Researcher: The target is an exonuclease from Pseudomonadota.

Target sequence: MTDSSPSTTLPYIIDVEASGFGRGSYPIEIGIARPDGSLAAWLIRPEPDWQHWDPSAQEIHGISRNQLVQEGLPVAQVADALNEELRGQTVYSDSWGFDSSWIALLFYHAHRLQGFKIDALTKLLSEQQTQAWGQMKHQVIQELKITRHRASSDAHMLQHTFKRAAHVRNQV

Starting binder sequence: MLSLEEMKDWSDEDIKDYLEKGFKYYYDKVVGPEAENPTLEDNKMLVKFIELRGEFKDYLKENQ

In silico complex, binder last:
């Protein structure tokens, strides 16, 4: 690790994997990329009434429902961990509408109040950086050779994309 | 909170607007360190709007 480079403070970045989209979907994994570049992730044990399952989503993230039942943490434990890590912070998401909803669902079932906010990554980007975001993201996915989209690896990819975006400037 | 049955005579755009405003209202009320006097009941209402939005999305897919 080096501390010699001056750098822009990186935001907290969050990514959420879910059972799928649509009615009854629920979060299954949460990943964060911290400002220092470190990552964290939590698998979530489904609540008893969380029965939605989209096989096409499973093809993308590689997590079976049985794995969640066996290895996932209870919703209250995940909510407490997120609050401890993120209380008072704003964390940034590439899919704000979905991620904010899935996190709210988690906290409701955990019987906890969410002590941090989620906002859109694009609010941290200039107009030019926003225009380039999608292409840079695709380039980063190829460079990192991401083949299984887990929450922490996607958060890492988004952080890498954000760092690349910081170097986008008018070269006229 | 209105059900989809109660909104059956509304346009799709009006239903979408109701759901987005309800979600936003309760999200701002309960989420984050600056939420004023958030309650677990407010959190329940937020989830109800999320669930209703999912139900509405399914309705739209079935009627495309």

Modeller: All structures and binding outcomes here are computed predictions, with no measurements behind them.

Researcher: Binder D58, in helix 2, only grazes target G22 and R23. Is predicted binding diminished in the D58→E variant?

Modeller: Yes, diminished. The variant cannot be placed reliably on the target. Glutamate keeps the charge and adds just one carbon, and such faint contacts don't explain the loss.

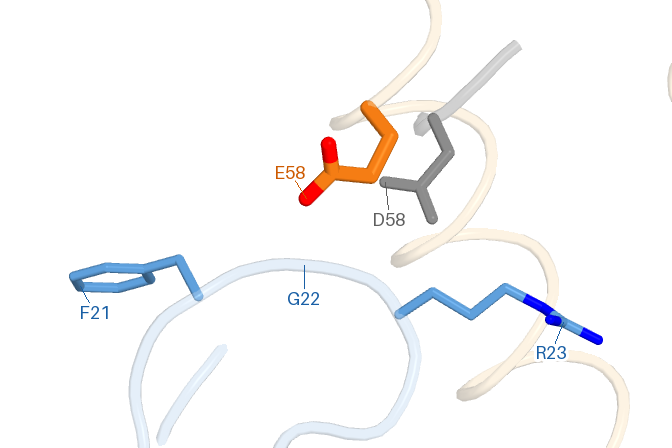
D58→E near target F21, G22 and R23, with the old side chain gray, the new one orange and target residues blue. Each close-up shows one of several predicted models, with close polar atoms joined by dashes; the description keeps to bonds found in a majority of the models.

Researcher: Binder R53, in helix 2, hydrogen-bonds to target S101. Does modelled binding get worse or better with R53→L?

Modeller: Worse, most likely, and the binder's position becomes uncertain. Leucine's side chain cannot hydrogen-bond to serine, which may be the cost.

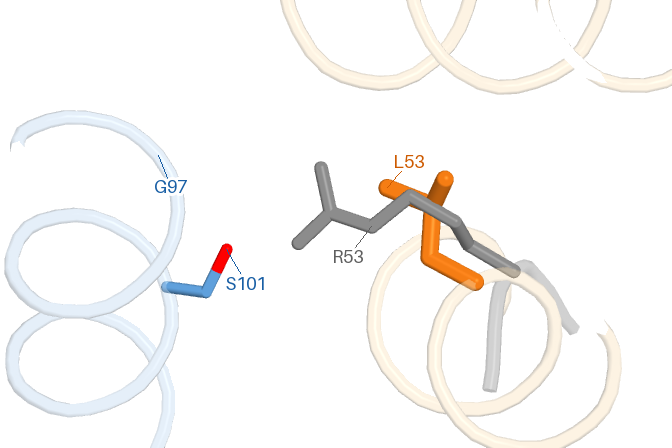
R53→L beside target G97 and S101.

Researcher: Is R53→P, replacing that same partner of target S101, predicted to bind less well than the current lead?

Modeller: Yes, less well, with no dependable bound structure. Proline cannot supply that hydrogen bond either, and may also distort the helix.

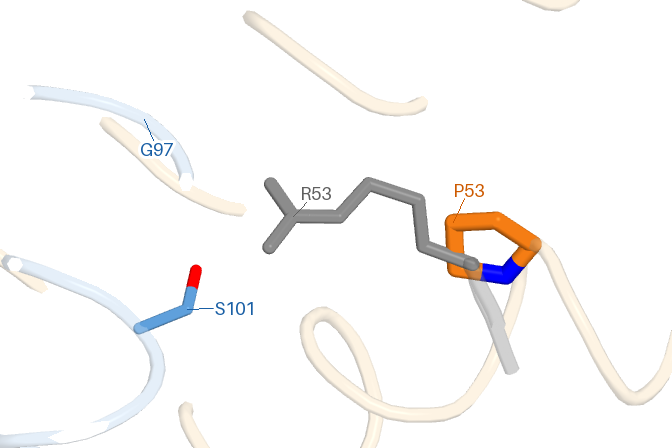
R53→P beside target G97 and S101.

Researcher: Binder L46, in helix 2, rests against target A104. Is computed binding diminished with L46→Y?

Modeller: Yes, greatly. No clear docking emerges. Perhaps the tyrosine ring is too bulky to fit against this target helix.

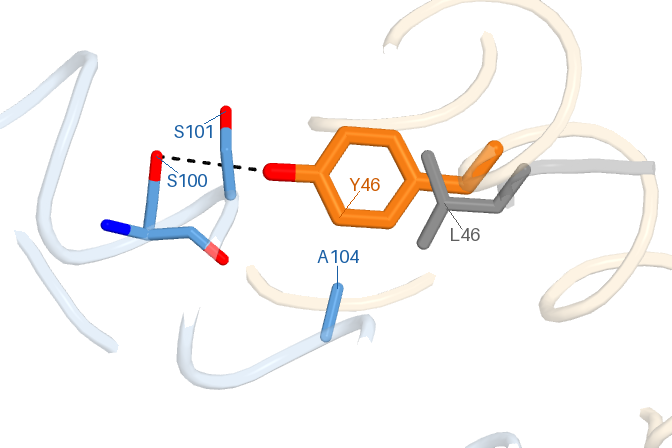
L46→Y near target S100, S101 and A104.

Researcher: In helix 2, binder V47 contacts target L105 and Y108, while binder G54 brushes target R23. Does predicted binding get worse or better with V47→L plus G54→Y?

Modeller: Worse, most likely, and the complex is poorly defined. Leucine's shape may fit badly, or tyrosine may crowd the target loop; the two effects can't be separated.

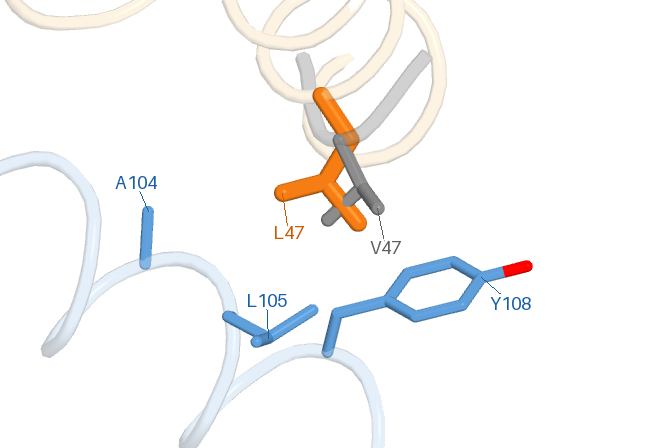
V47→L beside target A104, L105 and Y108.

Researcher: V47→F changes that same contact with target L105 and Y108, and I50→R replaces a helix 2 residue lying against target S101. Is this double variant expected to bind less well than the current lead?

Modeller: Yes, far less well, with no trustworthy placement. A bulky ring, a partly buried charge or both could be responsible.

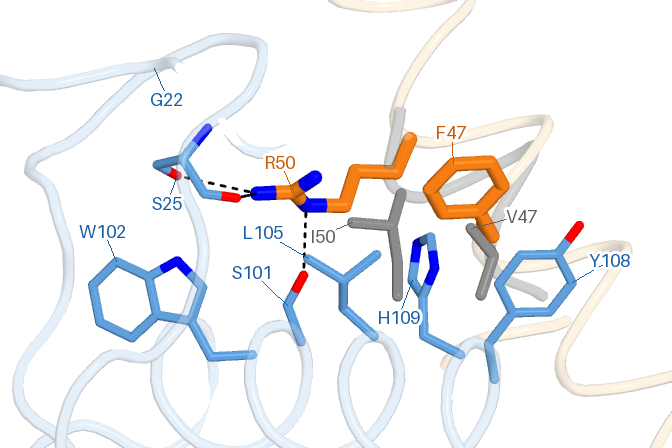
V47→F and I50→R among target S101, W102, L105 and Y108.

Researcher: Binder E55, in helix 2, lies against target R23. Is modelled binding diminished with E55→Y?

Modeller: Yes, diminished, and the new contacts are uncertain. Tyrosine may simply be too bulky beside that arginine.

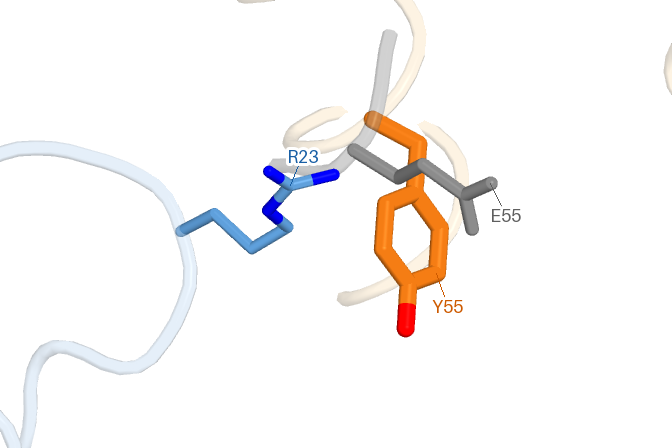
E55→Y beside target R23.

Researcher: Returning to binder R53 and its hydrogen bond to target S101, does predicted binding get worse or better with R53→W?

Modeller: Worse, most likely, again without a reliable arrangement. With leucine, proline and tryptophan all losing, arginine's flexible, polar reach seems to suit this spot.

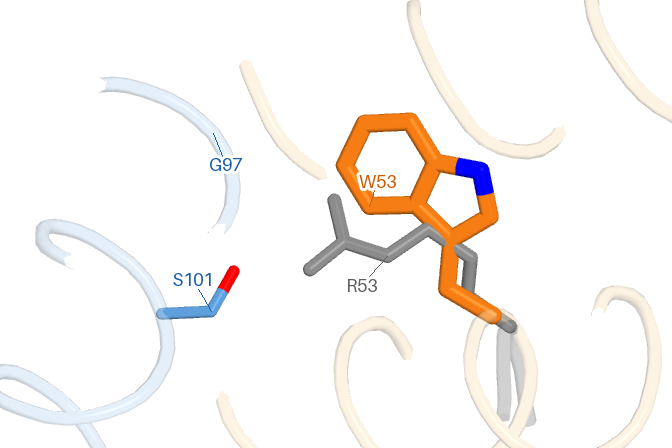
R53→W beside target G97 and S101.

Researcher: Binder Y27, in helix 1, leans on target W96 and S100 and hydrogen-bonds to the backbone of target I118. Is Y27→A predicted to bind less well than the current lead?

Modeller: Yes, less well, and where it sits is unclear. Alanine removes both ring and hydroxyl, probably sacrificing their contacts. The starting design remains the current lead.

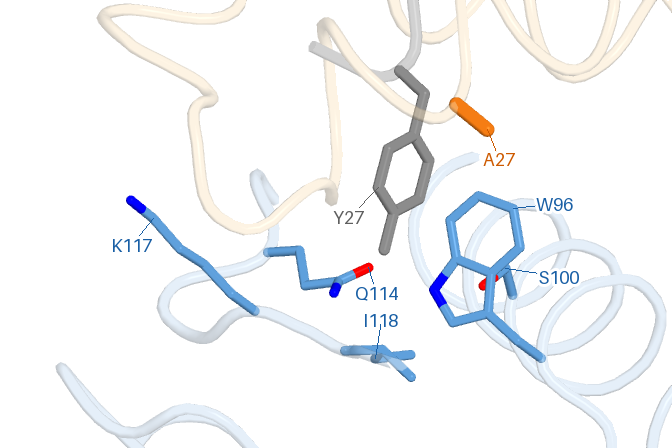
Y27→A near target W96, S100 and I118.

Researcher: Binder F23, in helix 1, touches target W96, and binder V47 touches target L105 and Y108. Is computed binding diminished with F23→Y plus V47→I?

Modeller: No, it is greatly enhanced, and this becomes the current lead. Binder Y23 keeps target W96, touches target S101, and hydrogen-bonds to target S100 and the S101 backbone. Binder I47 keeps valine's partners.

Elsewhere, binder K24 meets target W96 but nears the like charge of target K117, which forms a salt bridge with binder D28. Binder K44 loses target Y108, and binder R53 its bond to target S101. The new hydroxyl plausibly anchors helix 1 while isoleucine fills more space, but neither mutation can be credited alone.

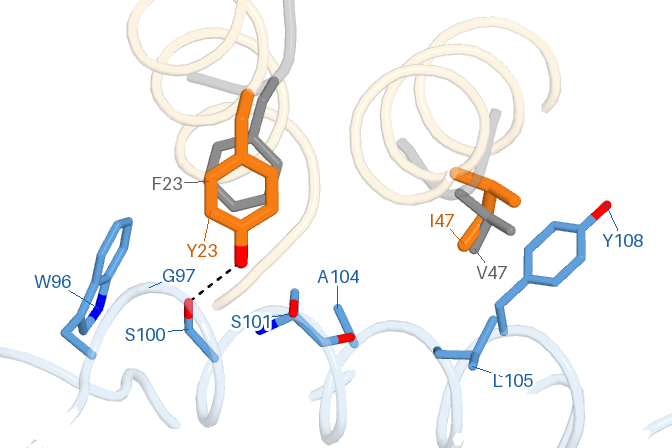
F23→Y and V47→I with target W96, S100, S101, L105 and Y108.

Researcher: Y23→F removes the hydroxyl bonded to target S100 and S101, while I47→F puts a ring by target L105 and Y108. Together, do they make predicted binding worse or better?

Modeller: Much worse, most likely. Binder F23 touches target W96, S100 and S101 without hydrogen bonds, and binder F47 keeps isoleucine's partners. Binder R53 gains target F98, while binder P33 leaves target G88 and F116. The missing bonds, crowding at binder position 47 or both may explain the drop.

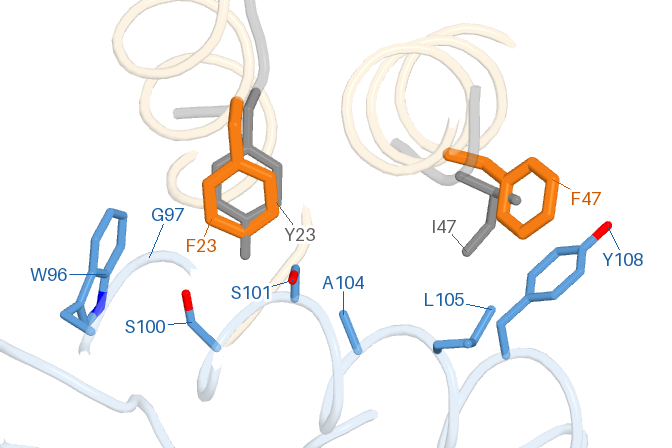
Y23→F and I47→F with target W96, S100, S101, L105 and Y108.

Researcher: Binder N43, in helix 2, sits against target Y108. Is N43→Q expected to bind less well than the current lead?

Modeller: No, it is predicted to bind better, and the mutation carries forward. Binder Q43 still meets target Y108. Its longer side chain may settle better against the ring, though the unchanged contacts give no clear explanation.

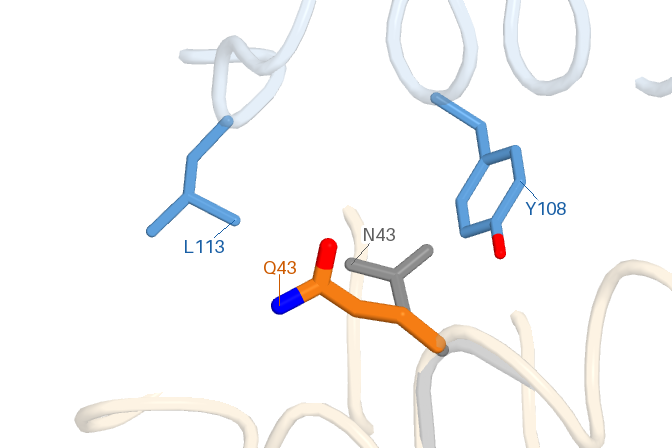
N43→Q near target Y108 and L113.

Researcher: Binder D12, in helix 1, has no lasting contact with the target. Is modelled binding diminished with D12→L?

Modeller: No, it is about the same. Leucine doesn't engage the target either, presumably why it matters little. The current lead keeps D12.

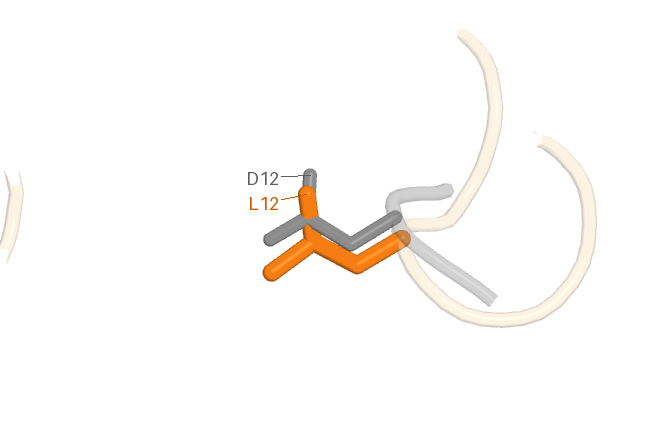
D12→L, with no target residue close enough to show.

Researcher: Y27→I replaces the tyrosine that contacts target W96 and S100 and bonds to the target I118 backbone. Does predicted binding get worse or better?

Modeller: Worse, most likely. Isoleucine keeps the packing but loses the bond, and the binder shifts. Binder Y23 loses target W96 and its earlier hydrogen bonds, bonding instead to the target S101 side chain. Binder V31 and P33 gain backbone hydrogen bonds to target I118 and K117, respectively, apparently without compensating. Taken with the alanine result, this suggests tyrosine helps position helix 1, and it stays.

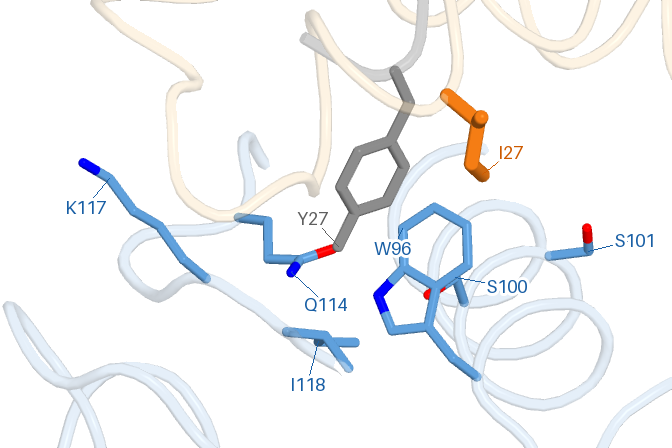
Y27→I near target W96, S100, S101, K117 and I118.

Researcher: Binder K57, in helix 2, lies against target F21 and F98. Is K57→F predicted to bind less well than the current lead?

Modeller: No, better, so it becomes the current lead. Binder F57 rests on target F21 and G22. Binder R53 gains target F98 and regains its bond to target S101, binder E55 forms a salt bridge with target R23, and binder P33 loses target F116. A nonpolar ring probably suits this aromatic patch better than a charged lysine.

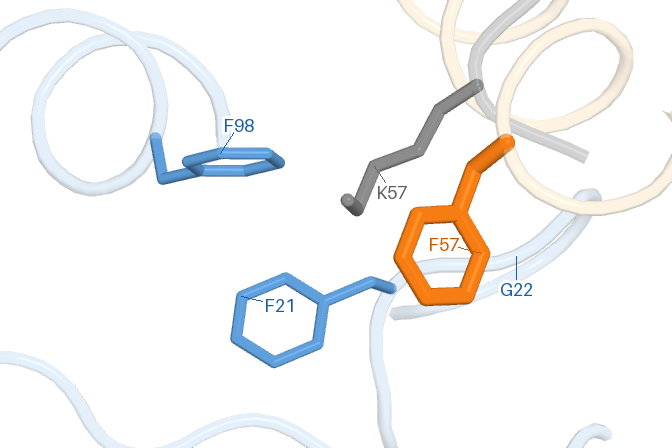
K57→F beside target F21, G22 and F98.

Researcher: Binder E55 now touches target R23 and pairs with its charge, while binder K61, further along helix 2, skims target D54. Is computed binding diminished with E55→Q plus K61→E?

Modeller: No, it is essentially unchanged, and neither mutation is kept. Binder Q55 still touches target R23 without the salt bridge, and binder E61 has no persistent partner. The bridge may contribute little, unless the mutations offset each other.

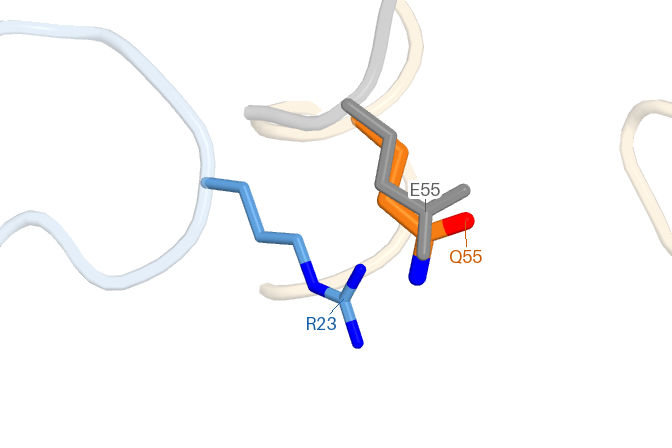
E55→Q beside target R23.

Researcher: Which design is best overall?

Modeller: The one carrying F23→Y, N43→Q, V47→I and K57→F. It is predicted to bind far better than the start, with a confidently modelled interface.

Final binder sequence: MLSLEEMKDWSDEDIKDYLEKGYKYYYDKVVGPEAENPTLEDQKMLIKFIELRGEFFDYLKENQ

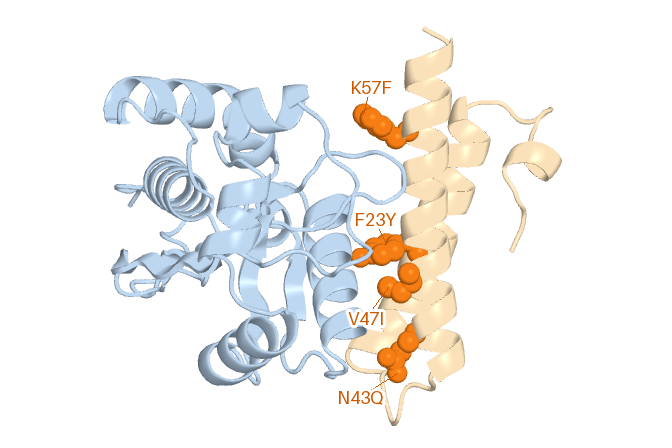
The final complex, with the target pale blue, the binder pale orange and the side chains changed from the start as orange spheres.

Researcher: What does this target want from a binder?

Modeller: On binder helix 1, the predictions favor tyrosines at 23 and 27, with both rings against target W96 and the former hydrogen-bonded to target S100 and S101. Binder Y27's bond to target I118 is absent from the final model, so its ring may matter more than its hydroxyl.

On binder helix 2, they favor glutamine at 43 against target Y108 and moderately sized nonpolar residues along that target helix: leucine at 46 and isoleucines at 47 and 50, though the isoleucine evidence comes only from paired mutations. Further along, they favor arginine at 53, reaching target G97, F98 and S101, and phenylalanine at 57 against target F21. Beside target R23, glutamate or possibly glutamine suits binder position 55, and aspartate is preferred to glutamate at 58.

The predictions argue against aromatic bulk at binder positions 46, 53 and 55, and possibly 47 and 54. They also disfavor leucine or proline at 53, removing the ring at 27 and, less certainly, adding a charge at 50 or losing the hydroxyl at 23.